The surface this antibody Fv covers on its target, a thiol reductase thioredoxin, centers on a helix that carries acidic side chains at one end, then hydrophobic ones and a lysine. Neighboring loops and strands complete the patch, adding a tyrosine, a tryptophan and another aspartate.

Target sequence: MRRVTIKNFWSYDSDECNIQIPIIKDLEEIFKGRVVFENINAEENKEEVERYGIKEFPTIIVECNGREKERFIGLTQELFLKKAIERALSECQ

Starting Fv: VH: QVQLQQSGTELMRPGASVKISCKAFGYTKNFPMINWMKQRPGQGLDWIGYIYPELGITTNNRKFKGKATLTVDRSSSTAYMELSSLTSEDSAVYYCARNKFSSGKRAYWGQGTLVTVSA VL: DIVLTQSPTYLAVSLGQRATISCRASESNIDPEYLQMHWYQQKPGQPPKLLIYRASNLASGIPARFSGSGSRTDFTLTINPVETDDVATYYCQQTYFGKLTFGSGTKLEIK

Predicted complex (target, then binder):
């Protein structure tokens, strides 16, 4: 079964995350039922942050079946994320 | 230690516009997100909006749409708030502020700018 | 938009006793996971001073007799014991996706 996942790594200390999370929530509604969205707080998930090598917040990772396809470091506008998700949905094997 | 320094008291007439400054210290590349608040005498605090200087992104409280315009000069690390079409309802102390919770465990507020609009 | 209900508006407490201030956020159309509650103290002629951030974390330089508790939409600031320096107005302040709302304030006085 093919599964596209968007992981948004965010931190309380990042002003950019305050802008990014609403964008992710809008995309979550747009792709409802087709894409899994995970908003991962860095202060509460230090092991996962380290495992993914996250050094800046926000960082958004597009995965296909658990494999990293794309990574966006810093505030990323809705259009770029939407296109990345559409590519992942099209290309996920 | 001073982190945000605001411009001084403004004595204004109705119908005029005023521009208040908030200079941030210690930020040479990445000027932080700045929030603006209004406090009328003897009253609570109203959030006006924020500006994210990196991309010039602003968000205003609906109450202040058309009243307050937020801008920034990144080269001087100075945020600005312009109040238009002043009325007596705009007489207040105005604050700029930023947060530094996890690394600094604190919030930084400017000293406040008093705006008085004559009747 | 989030509505903050802060109570009481006015609080008179004897020195050495406990003061308790509550703040409730409306739940309509919000995700409580992303609601952050903070507490401020304000004295006349001064900007607000952060006491507690994210519900229960003590801000730098704030005495331990200040504490915060609560989660989701119901939050409490406690001052125990109350001292003369605590005469001030107290505000809760929430942050939700970068947007801020302040409570109406609680004025604390010593009996």
């Amino acid at each position: 079964m093919r599964r596209v996942t968007i992981k948004n790594f965010w931190s309380y200390d990042s002003d950019e995350c305050n802008i990014q999370i609403p964008i992710i929530k809008d995309l979550e509604e747009i792709f409802k039922g087709r894409v899994v969205f995970e908003n991962i707080n860095a202060e509460e998930n230090k092991e996962e942050v380290e495992r993914y090598g996250i050094k800046e917040f926000p960082t958004i990772i597009v995965e296909c079946n658990g494999r990293e396809k794309e990574r966006f470091i810093g505030l990323t506008q809705e259009l770029f994320l939407k296109k990345a998700i559409e590519r992942a949905l099209s290309e996920c094997q | 230690q001073v982190q945000l320094q605001q411009s001084g008291t403004e004595l204004m007439r109705p119908g005029a516009s005023v521009k208040i400054s908030c200079k941030a210290f210690g930020y040479t590349k990445n000027f932080p997100m700045i929030n603006w608040m209004k406090q009328r005498p003897g009253q609570g605090l109203d959030w006006i909006g924020y500006i994210y200087p990196e991309l010039g992104i602003t968000t205003n409280n609906r109450k202040f749409k058309g009243k307050a315009t937020l801008t920034v000069d990144r080269s001087s690390s100075t945020a600005y708030m312009e109040l238009s079409s002043l009325t007596s309802e705009d007489s207040a102390v105005y604050y700029c502020a930023r947060n530094k919770f996890s690394s600094g465990k604190r919030a930084y507020w400017g000293q406040g700018t008093l705006v008085t609009v004559s009747a | 938009d989030i509505v903050l209900t802060q109570s009481p508006t006015y609080l008179a407490v004897s020195l050495g006793q406990r003061a308790t201030i509550s703040c409730r956020a409306s739940e309509s159309n919000i995700d409580p996971e992303y609601l952050q509650m903070h507490w401020y103290q304000q004295k006349p002629g001064q900007p607000p001073k952060l006491l507690i951030y994210r519900a229960s974390n003590l801000a730098s330089g704030i005495p331990a007799r200040f504490s915060g508790s609560g989660s989701r939409t119901d939050f409490t600031l406690t001052i125990n014991p109350v001292e003369t320096d605590d005469v001030a107005t107290y505000y809760c302040q929430q942050t939700y996706f970068g947007k801020l709302t302040f409570g109406s304030g609680t004025k604390l006085e010593i009996k």

Residues are numbered sequentially along each chain, not by an antibody scheme. Nothing here is measured: both the structures and the effects on binding are computational predictions.

At the start, heavy Met33, Tyr52 and Ile57 gather around target Ile19, with the first two also reaching target Asp15 and Glu16, respectively. Heavy Ser102 hydrogen bonds to target Asp13, and the light chain covers target Trp10, Tyr12, Ile21, Pro22 and Lys25. Each design is built on and compared with the best so far, which I call the reference.

## Design 1: heavy Lys100→Pro

Engineered into the starting Fv, heavy Lys100→Pro tightens predicted binding. Neither residue makes steady contact with the target from this CDR-H3 position. Elsewhere, heavy Tyr52 trades target Leu75 for Asp15, and heavy Ser102 loses its packing against target Asp13. Proline may restrict the loop to a useful shape, but the contacts alone do not explain the gain. This becomes the reference.

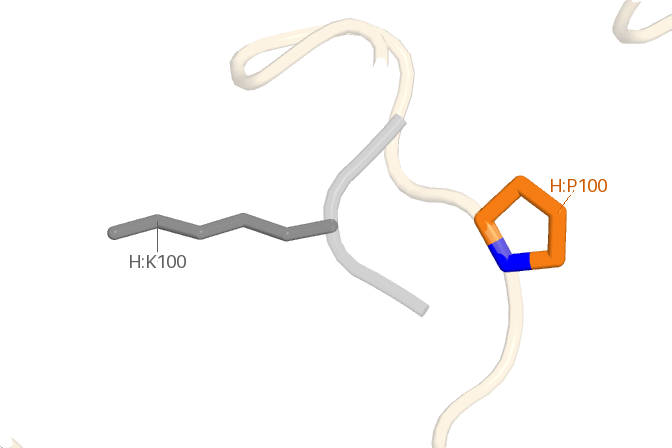
Heavy Lys100→Pro, with the old binder laid onto the new pose, the old side chain gray and the new one orange; target residues, blue in close-ups, are too distant to appear here. Here and below, any dashes link polar atoms that lie close in one sampled model; some don't hold up in repeat predictions, and the text doesn't count them.

## Design 2: heavy Tyr52→Arg

Heavy Tyr52→Arg appears highly detrimental to modelled binding. This CDR-H2 tyrosine lies against target Asp15, Glu16 and Ile19 and hydrogen bonds to Glu16. Arginine forms a salt bridge with that glutamate but leaves the aspartate, and heavy Met33 and Ile57 both come off target Ile19. A complementary charge seems a poor substitute for the fit of the ring.

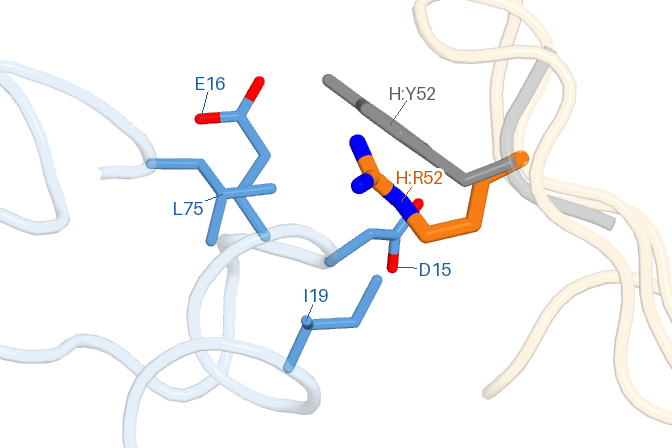
Heavy Tyr52→Arg beside target Asp15, Glu16, Ile19 and Leu75.

## Design 3: light Glu33→Arg

With light Glu33→Arg, predicted affinity falls below the reference. The CDR-L1 glutamate only grazes target Trp10 and Asn39, and arginine finds no lasting partner. Its neighbors suffer: light Asp31 loses its salt bridge to target Lys25, while light Tyr34 and Phe97 let go of target Ile21 and Pro22, respectively. Reversing the charge may unsettle a loop that faces a lysine.

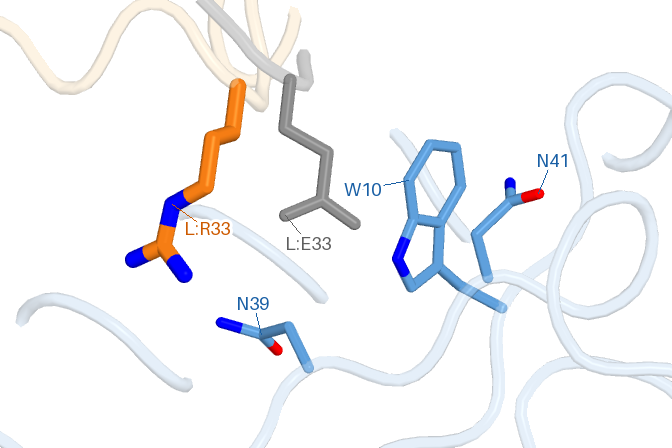
Light Glu33→Arg with target Trp10, Asn39 and Asn41.

## Design 4: heavy Tyr52→Trp + Phe101→Asn

Introduced together, heavy Tyr52→Trp + Phe101→Asn loosen predicted binding. Tryptophan touches target Glu16 and Leu75, but gives up the hydrogen bond to Glu16 and the packing against Asp15 and Ile19. Heavy Asn101 still meets target Asp13, as phenylalanine does. The contact losses point toward the bulkier ring, though the two replacements cannot be separated here.

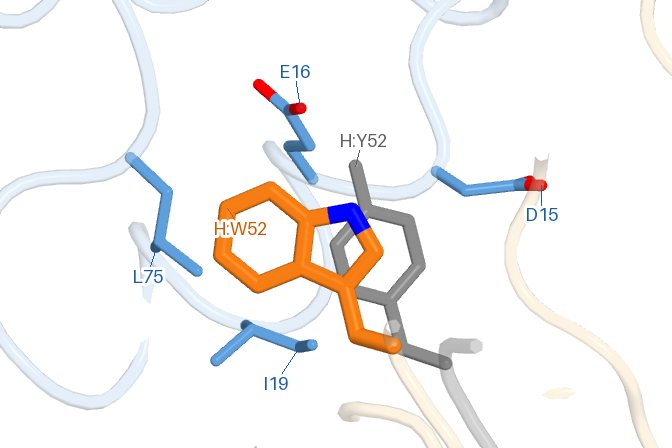
Heavy Tyr52→Trp among target Asp15, Glu16, Ile19 and Leu75.

## Design 5: heavy Leu55→Phe

Heavy Leu55→Phe looks unfavorable for computed binding. Leucine just brushes target Leu75 from CDR-H2, whereas phenylalanine settles against it, joined by heavy Tyr52. Meanwhile, backbone hydrogen bonds disappear between heavy Met33 and target Asp15 and between heavy Ser102 and target Asp13. The added hydrophobic contact at the rim may draw the heavy chain away from more valuable polar ones.

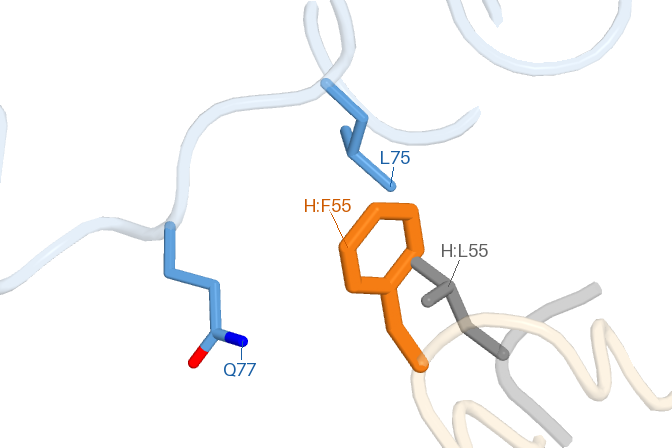
Heavy Leu55→Phe near target Leu75 and Gln77.

## Design 6: heavy Tyr50→Leu

For heavy Tyr50→Leu, expected affinity is lower than that of the reference. Both side chains only skim target Ile19 from CDR-H2. However, heavy Tyr52 shifts from target Asp15 and Ile19 toward Leu75, and heavy Met33 loses its backbone hydrogen bond to target Asp15. This suggests that heavy Tyr50 helps position its neighbors.

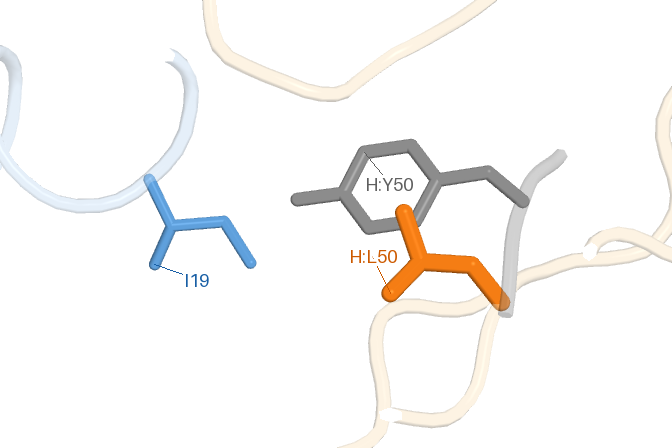
Heavy Tyr50→Leu next to target Ile19.

## Design 7: heavy Tyr50→Val

Placed in the reference, heavy Tyr50→Val greatly weakens predicted binding. Tyrosine has only a marginal contact with target Ile19, yet with valine the complex has no reliable modelled arrangement, so new contacts cannot be read. A short, branched side chain plausibly fails to fill the space the ring occupies.

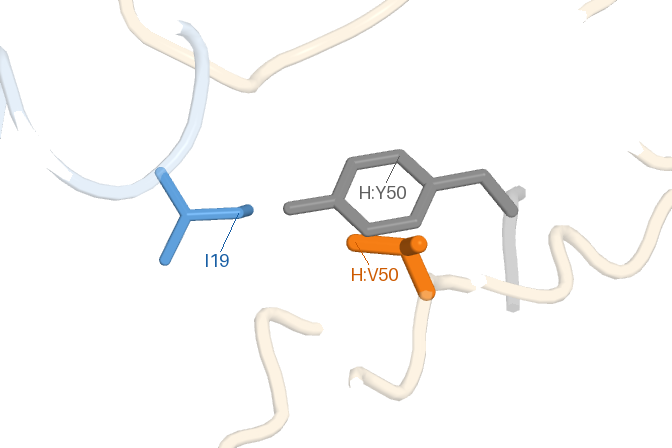
Heavy Tyr50→Val with target Ile19.

## Design 8: light Tyr34→Glu

Light Tyr34→Glu appears very damaging to modelled binding. In the reference, this CDR-L1 ring rests against target Trp10, Ile21, Lys25 and Asn39, and hydrogen bonds to the asparagine. The glutamate design cannot be placed on the target with confidence. The likely problem is putting a charge against a largely nonpolar patch while removing the ring that covers it.

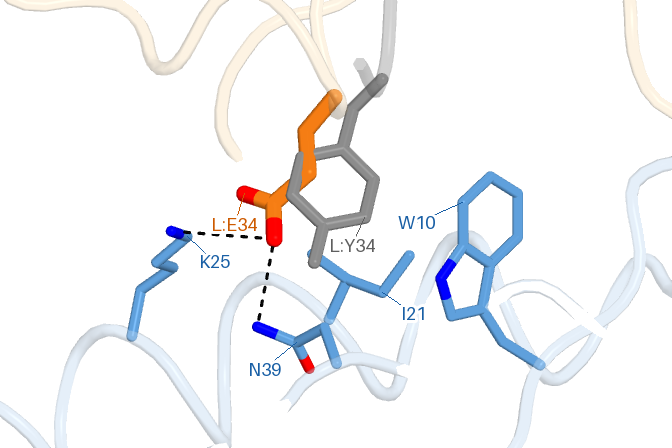
Light Tyr34→Glu with target Trp10, Ile21, Lys25 and Asn39.

## Design 9: heavy Arg98→Asn + light Arg54→Lys

With heavy Arg98→Asn + light Arg54→Lys, predicted affinity drops far below the reference. Beforehand, heavy Arg98 in CDR-H3 forms a salt bridge with target Asp15, and light Arg54 in CDR-L2 leans on target Tyr12. Afterward, no dependable pose emerges. Asparagine lacks the charge and lysine lacks the flat guanidinium group, so either replacement could contribute.

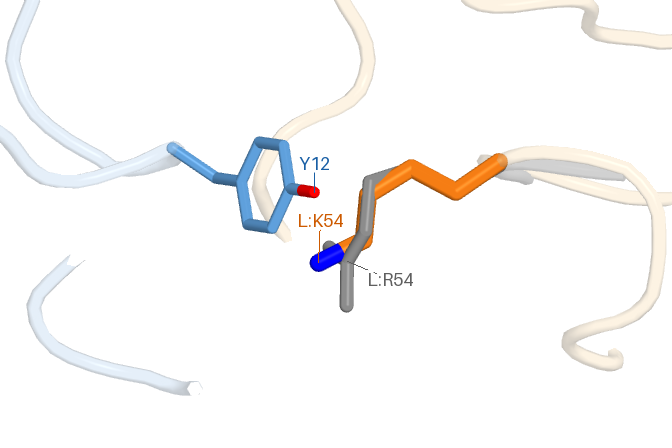
Light Arg54→Lys by target Tyr12, with the variant laid onto the earlier design's pose.

## Design 10: light Arg54→Ile

Built into the reference, light Arg54→Ile loosens computed binding. Isoleucine contacts target Tyr12 just as arginine does, and nothing else changes, so the contacts leave the loss unexplained. Arginine can make a cation–π interaction with an aromatic ring, which is one possible advantage.

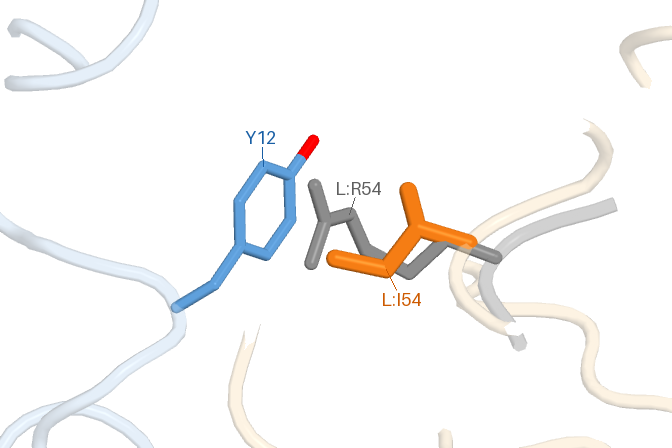
Light Arg54→Ile beside target Tyr12.

## Design 11: heavy Asn99→Arg + Ser103→Lys

Heavy Asn99→Arg + Ser103→Lys appears beneficial to predicted binding. Where asparagine hardly reaches target Asn18, heavy Arg99 hydrogen bonds to the backbone of target Tyr12 and Ser14 and forms a salt bridge with Asp15. Heavy Lys103 keeps serine's backbone hydrogen bond to target Asp13.

A long, positive hydrogen bond donor suits this acidic stretch and its backbone carbonyls. That makes arginine the more visible explanation, but lysine also adds positive charge, and neither is tested alone. Both CDR-H3 replacements carry forward.

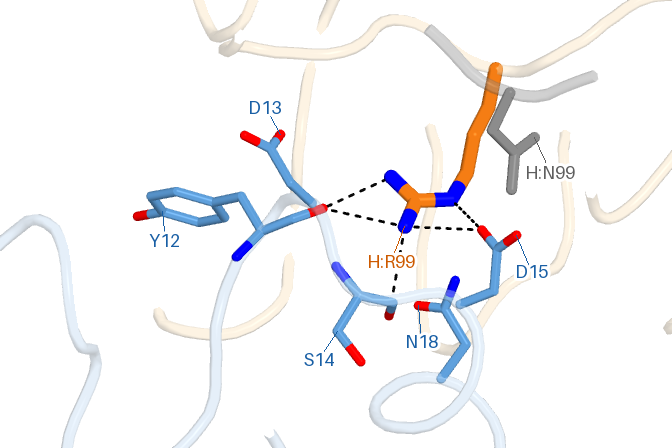
Heavy Asn99→Arg with target Tyr12, Asp13, Ser14, Asp15 and Asn18.

## Design 12: heavy Phe101→Tyr

With heavy Phe101→Tyr, computed affinity rises above the reference. The ring stays against target Asp13, and the new hydroxyl hydrogen bonds to target Asp15. Heavy Tyr50 also closes in on target Ile19. The benefit probably comes from adding a polar partner without sacrificing aromatic packing. This is the new reference.

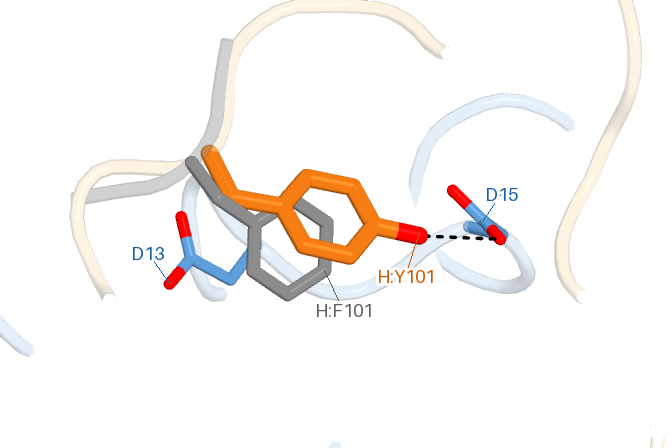
Heavy Phe101→Tyr beside target Asp13 and Asp15.

## Design 13: heavy Tyr50→Ile

Engineered into this reference, heavy Tyr50→Ile sharply loosens predicted binding. Tyrosine now sits against target Ile19, while isoleucine holds no steady contact. Heavy Met33 also loses target Ile19 and its backbone hydrogen bond to target Asp15. New contacts, including heavy Leu55 with target Leu75, do not compensate. Hydrophobicity alone seems insufficient at this position.

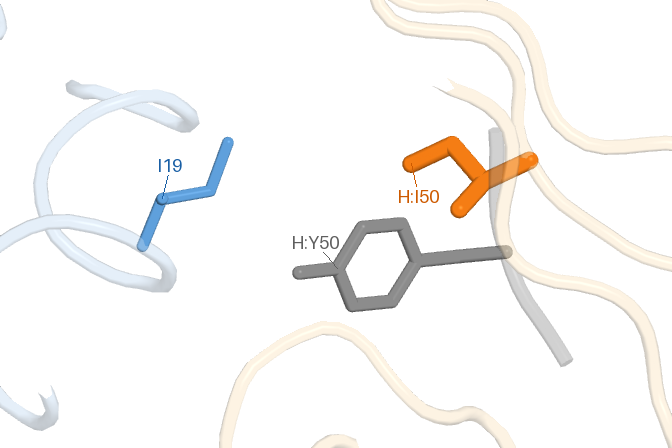
Heavy Tyr50→Ile near target Ile19.

## Design 14: heavy Pro32→Arg + Tyr50→Lys

Heavy Pro32→Arg + Tyr50→Lys looks severely detrimental to modelled binding. In CDR-H1, proline grazes target Asp15, and arginine merely grazes Asp15 and Glu16 without a salt bridge. Lysine abandons target Ile19 for a faint contact with Asn18. The hydrogen bonds from heavy Met33 and Tyr52 to those two acidic residues also go. Losing proline's rigidity, the tyrosine ring or both could be responsible.

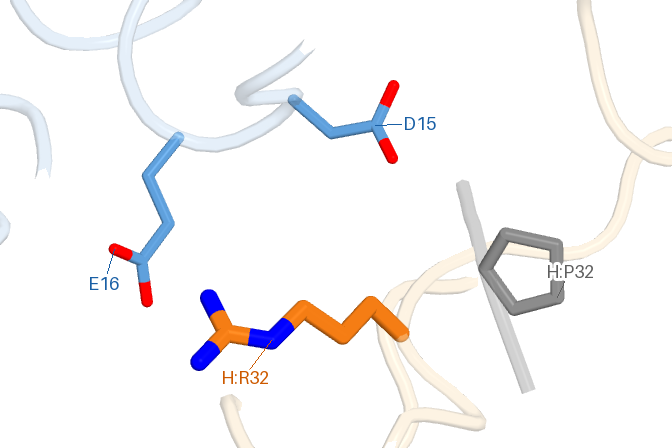
Heavy Pro32→Arg with target Asp15 and Glu16.

## Design 15: heavy Tyr50→Val

When heavy Tyr50→Val is made in the current reference, predicted affinity decreases steeply. This time contacts can be read: valine loses tyrosine's hold on target Ile19, heavy Met33 leaves it too, and light Tyr34 parts from target Asn39. The revised CDR-H3 evidently does not rescue this replacement, whose effects extend to both chains.

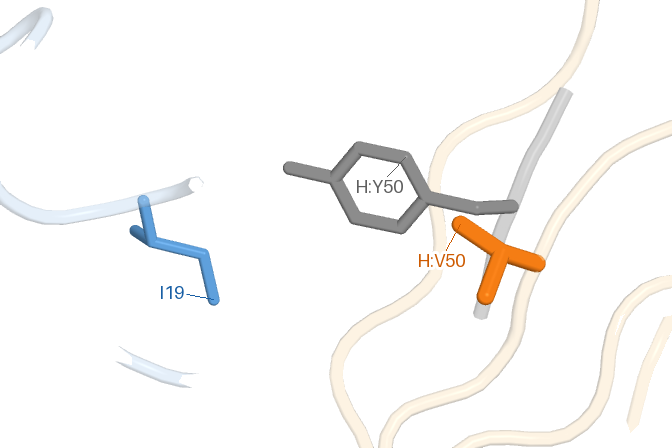
Heavy Tyr50→Val alongside target Ile19.

## Design 16: heavy Tyr50→His

Introducing heavy Tyr50→His weakens computed binding. The contact with target Ile19 disappears, but the neighbors keep theirs, and heavy Arg99 and Ser102 gain contacts with target Asp13. The penalty is smaller than for isoleucine or valine, perhaps because a flat ring retains some of tyrosine's supporting role despite its shorter reach.

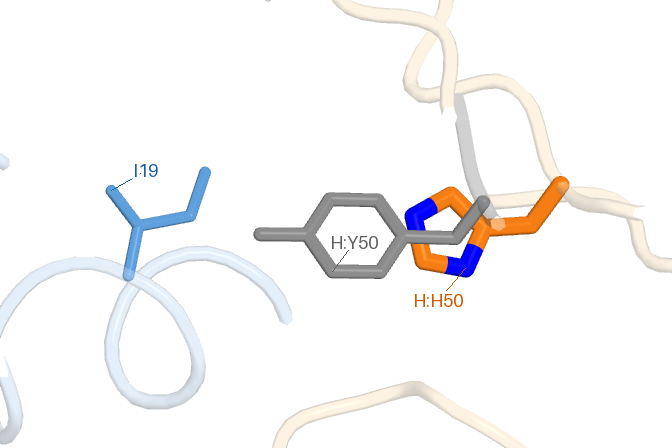
Heavy Tyr50→His next to target Ile19.

## Design 17: heavy Arg99→Asn + light Tyr34→Phe

Heavy Arg99→Asn + light Tyr34→Phe appears harmful to predicted binding. Restoring asparagine removes the salt bridge to target Asp15 and the hydrogen bonds to the backbone of target Tyr12, Asp13 and Ser14. Heavy Tyr101 loses its bond to target Asp15 as well. Light Phe34 still covers target Trp10, Ile21 and Asn39 but cannot hydrogen bond to the last. This fits an important role for heavy Arg99, although the missing hydroxyl may share the blame.

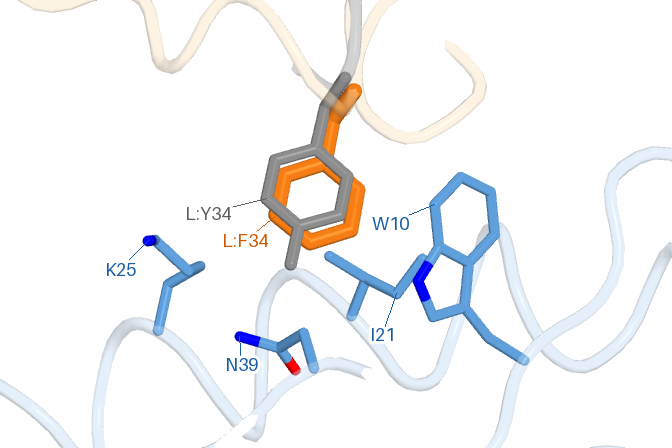
Light Tyr34→Phe with target Trp10, Ile21, Lys25 and Asn39.

## Design 18: heavy Tyr52→Trp + Arg99→Val

With heavy Tyr52→Trp + Arg99→Val, expected affinity is far lower than for the reference. The original pair engages target Tyr12 through Glu16, plus Ile19, and the new design yields no trustworthy pose. Valine cannot reproduce arginine's polar network, and tryptophan may fit poorly, as suspected in design 4. Their separate shares are unknown.

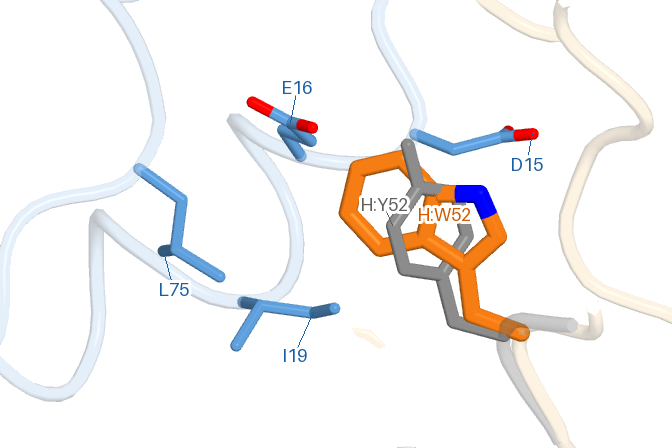
Heavy Tyr52→Trp with target Asp15, Glu16, Ile19 and Leu75, the variant laid onto the earlier design's pose.

## What the predictions favor

Design 12 is the best overall, with a confidently modelled interface and much better predicted binding than the start. It carries heavy Asn99→Arg + Lys100→Pro + Phe101→Tyr + Ser103→Lys, all in CDR-H3.

Final Fv: VH: QVQLQQSGTELMRPGASVKISCKAFGYTKNFPMINWMKQRPGQGLDWIGYIYPELGITTNNRKFKGKATLTVDRSSSTAYMELSSLTSEDSAVYYCARRPYSKGKRAYWGQGTLVTVSA VL: DIVLTQSPTYLAVSLGQRATISCRASESNIDPEYLQMHWYQQKPGQPPKLLIYRASNLASGIPARFSGSGSRTDFTLTINPVETDDVATYYCQQTYFGKLTFGSGTKLEIK

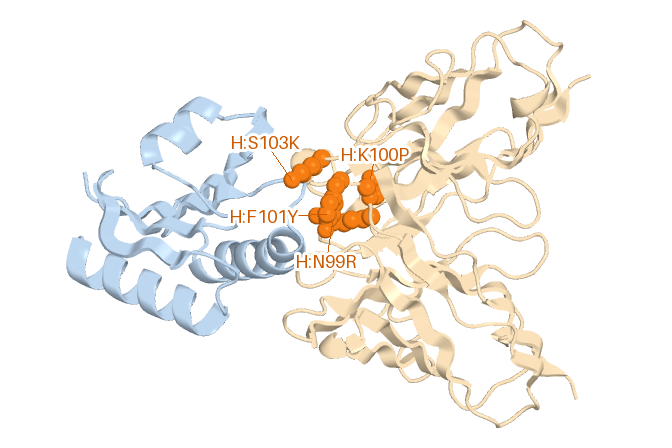
The final complex, with the target pale blue, the binder pale orange and side chains that differ from the start as orange spheres.

Against target Tyr12 through Asp15, the predictions favor positive charge and well-placed hydrogen bond donors: arginine at heavy 99, introduced together with lysine at 103, and tyrosine at heavy 101. Proline at heavy 100 helps without steady contact, possibly by shaping the loop.

Around target Glu16 and Ile19, they favor tyrosines at heavy 50 and 52, accompanied by heavy Met33 and Ile57. Every alternative tried at heavy 50 fares worse, with the β-branched valine and isoleucine the worst of the single replacements. On the light chain, they favor keeping Tyr34 over target Trp10, Ile21 and Asn39, light Arg54 against target Tyr12, and an acidic CDR-L1 near target Lys25. Light Phe97, never varied, covers target Ile21 and Pro22.

The changes to avoid are trading those tyrosines for charged or smaller side chains, enlarging CDR-H2 residues toward target Leu75, and adding positive charge simply because part of the site is acidic. In these models, a new contact tends to pay only when the packing around target Ile19 and the hydrogen bonds to target Asp13 and Asp15 survive.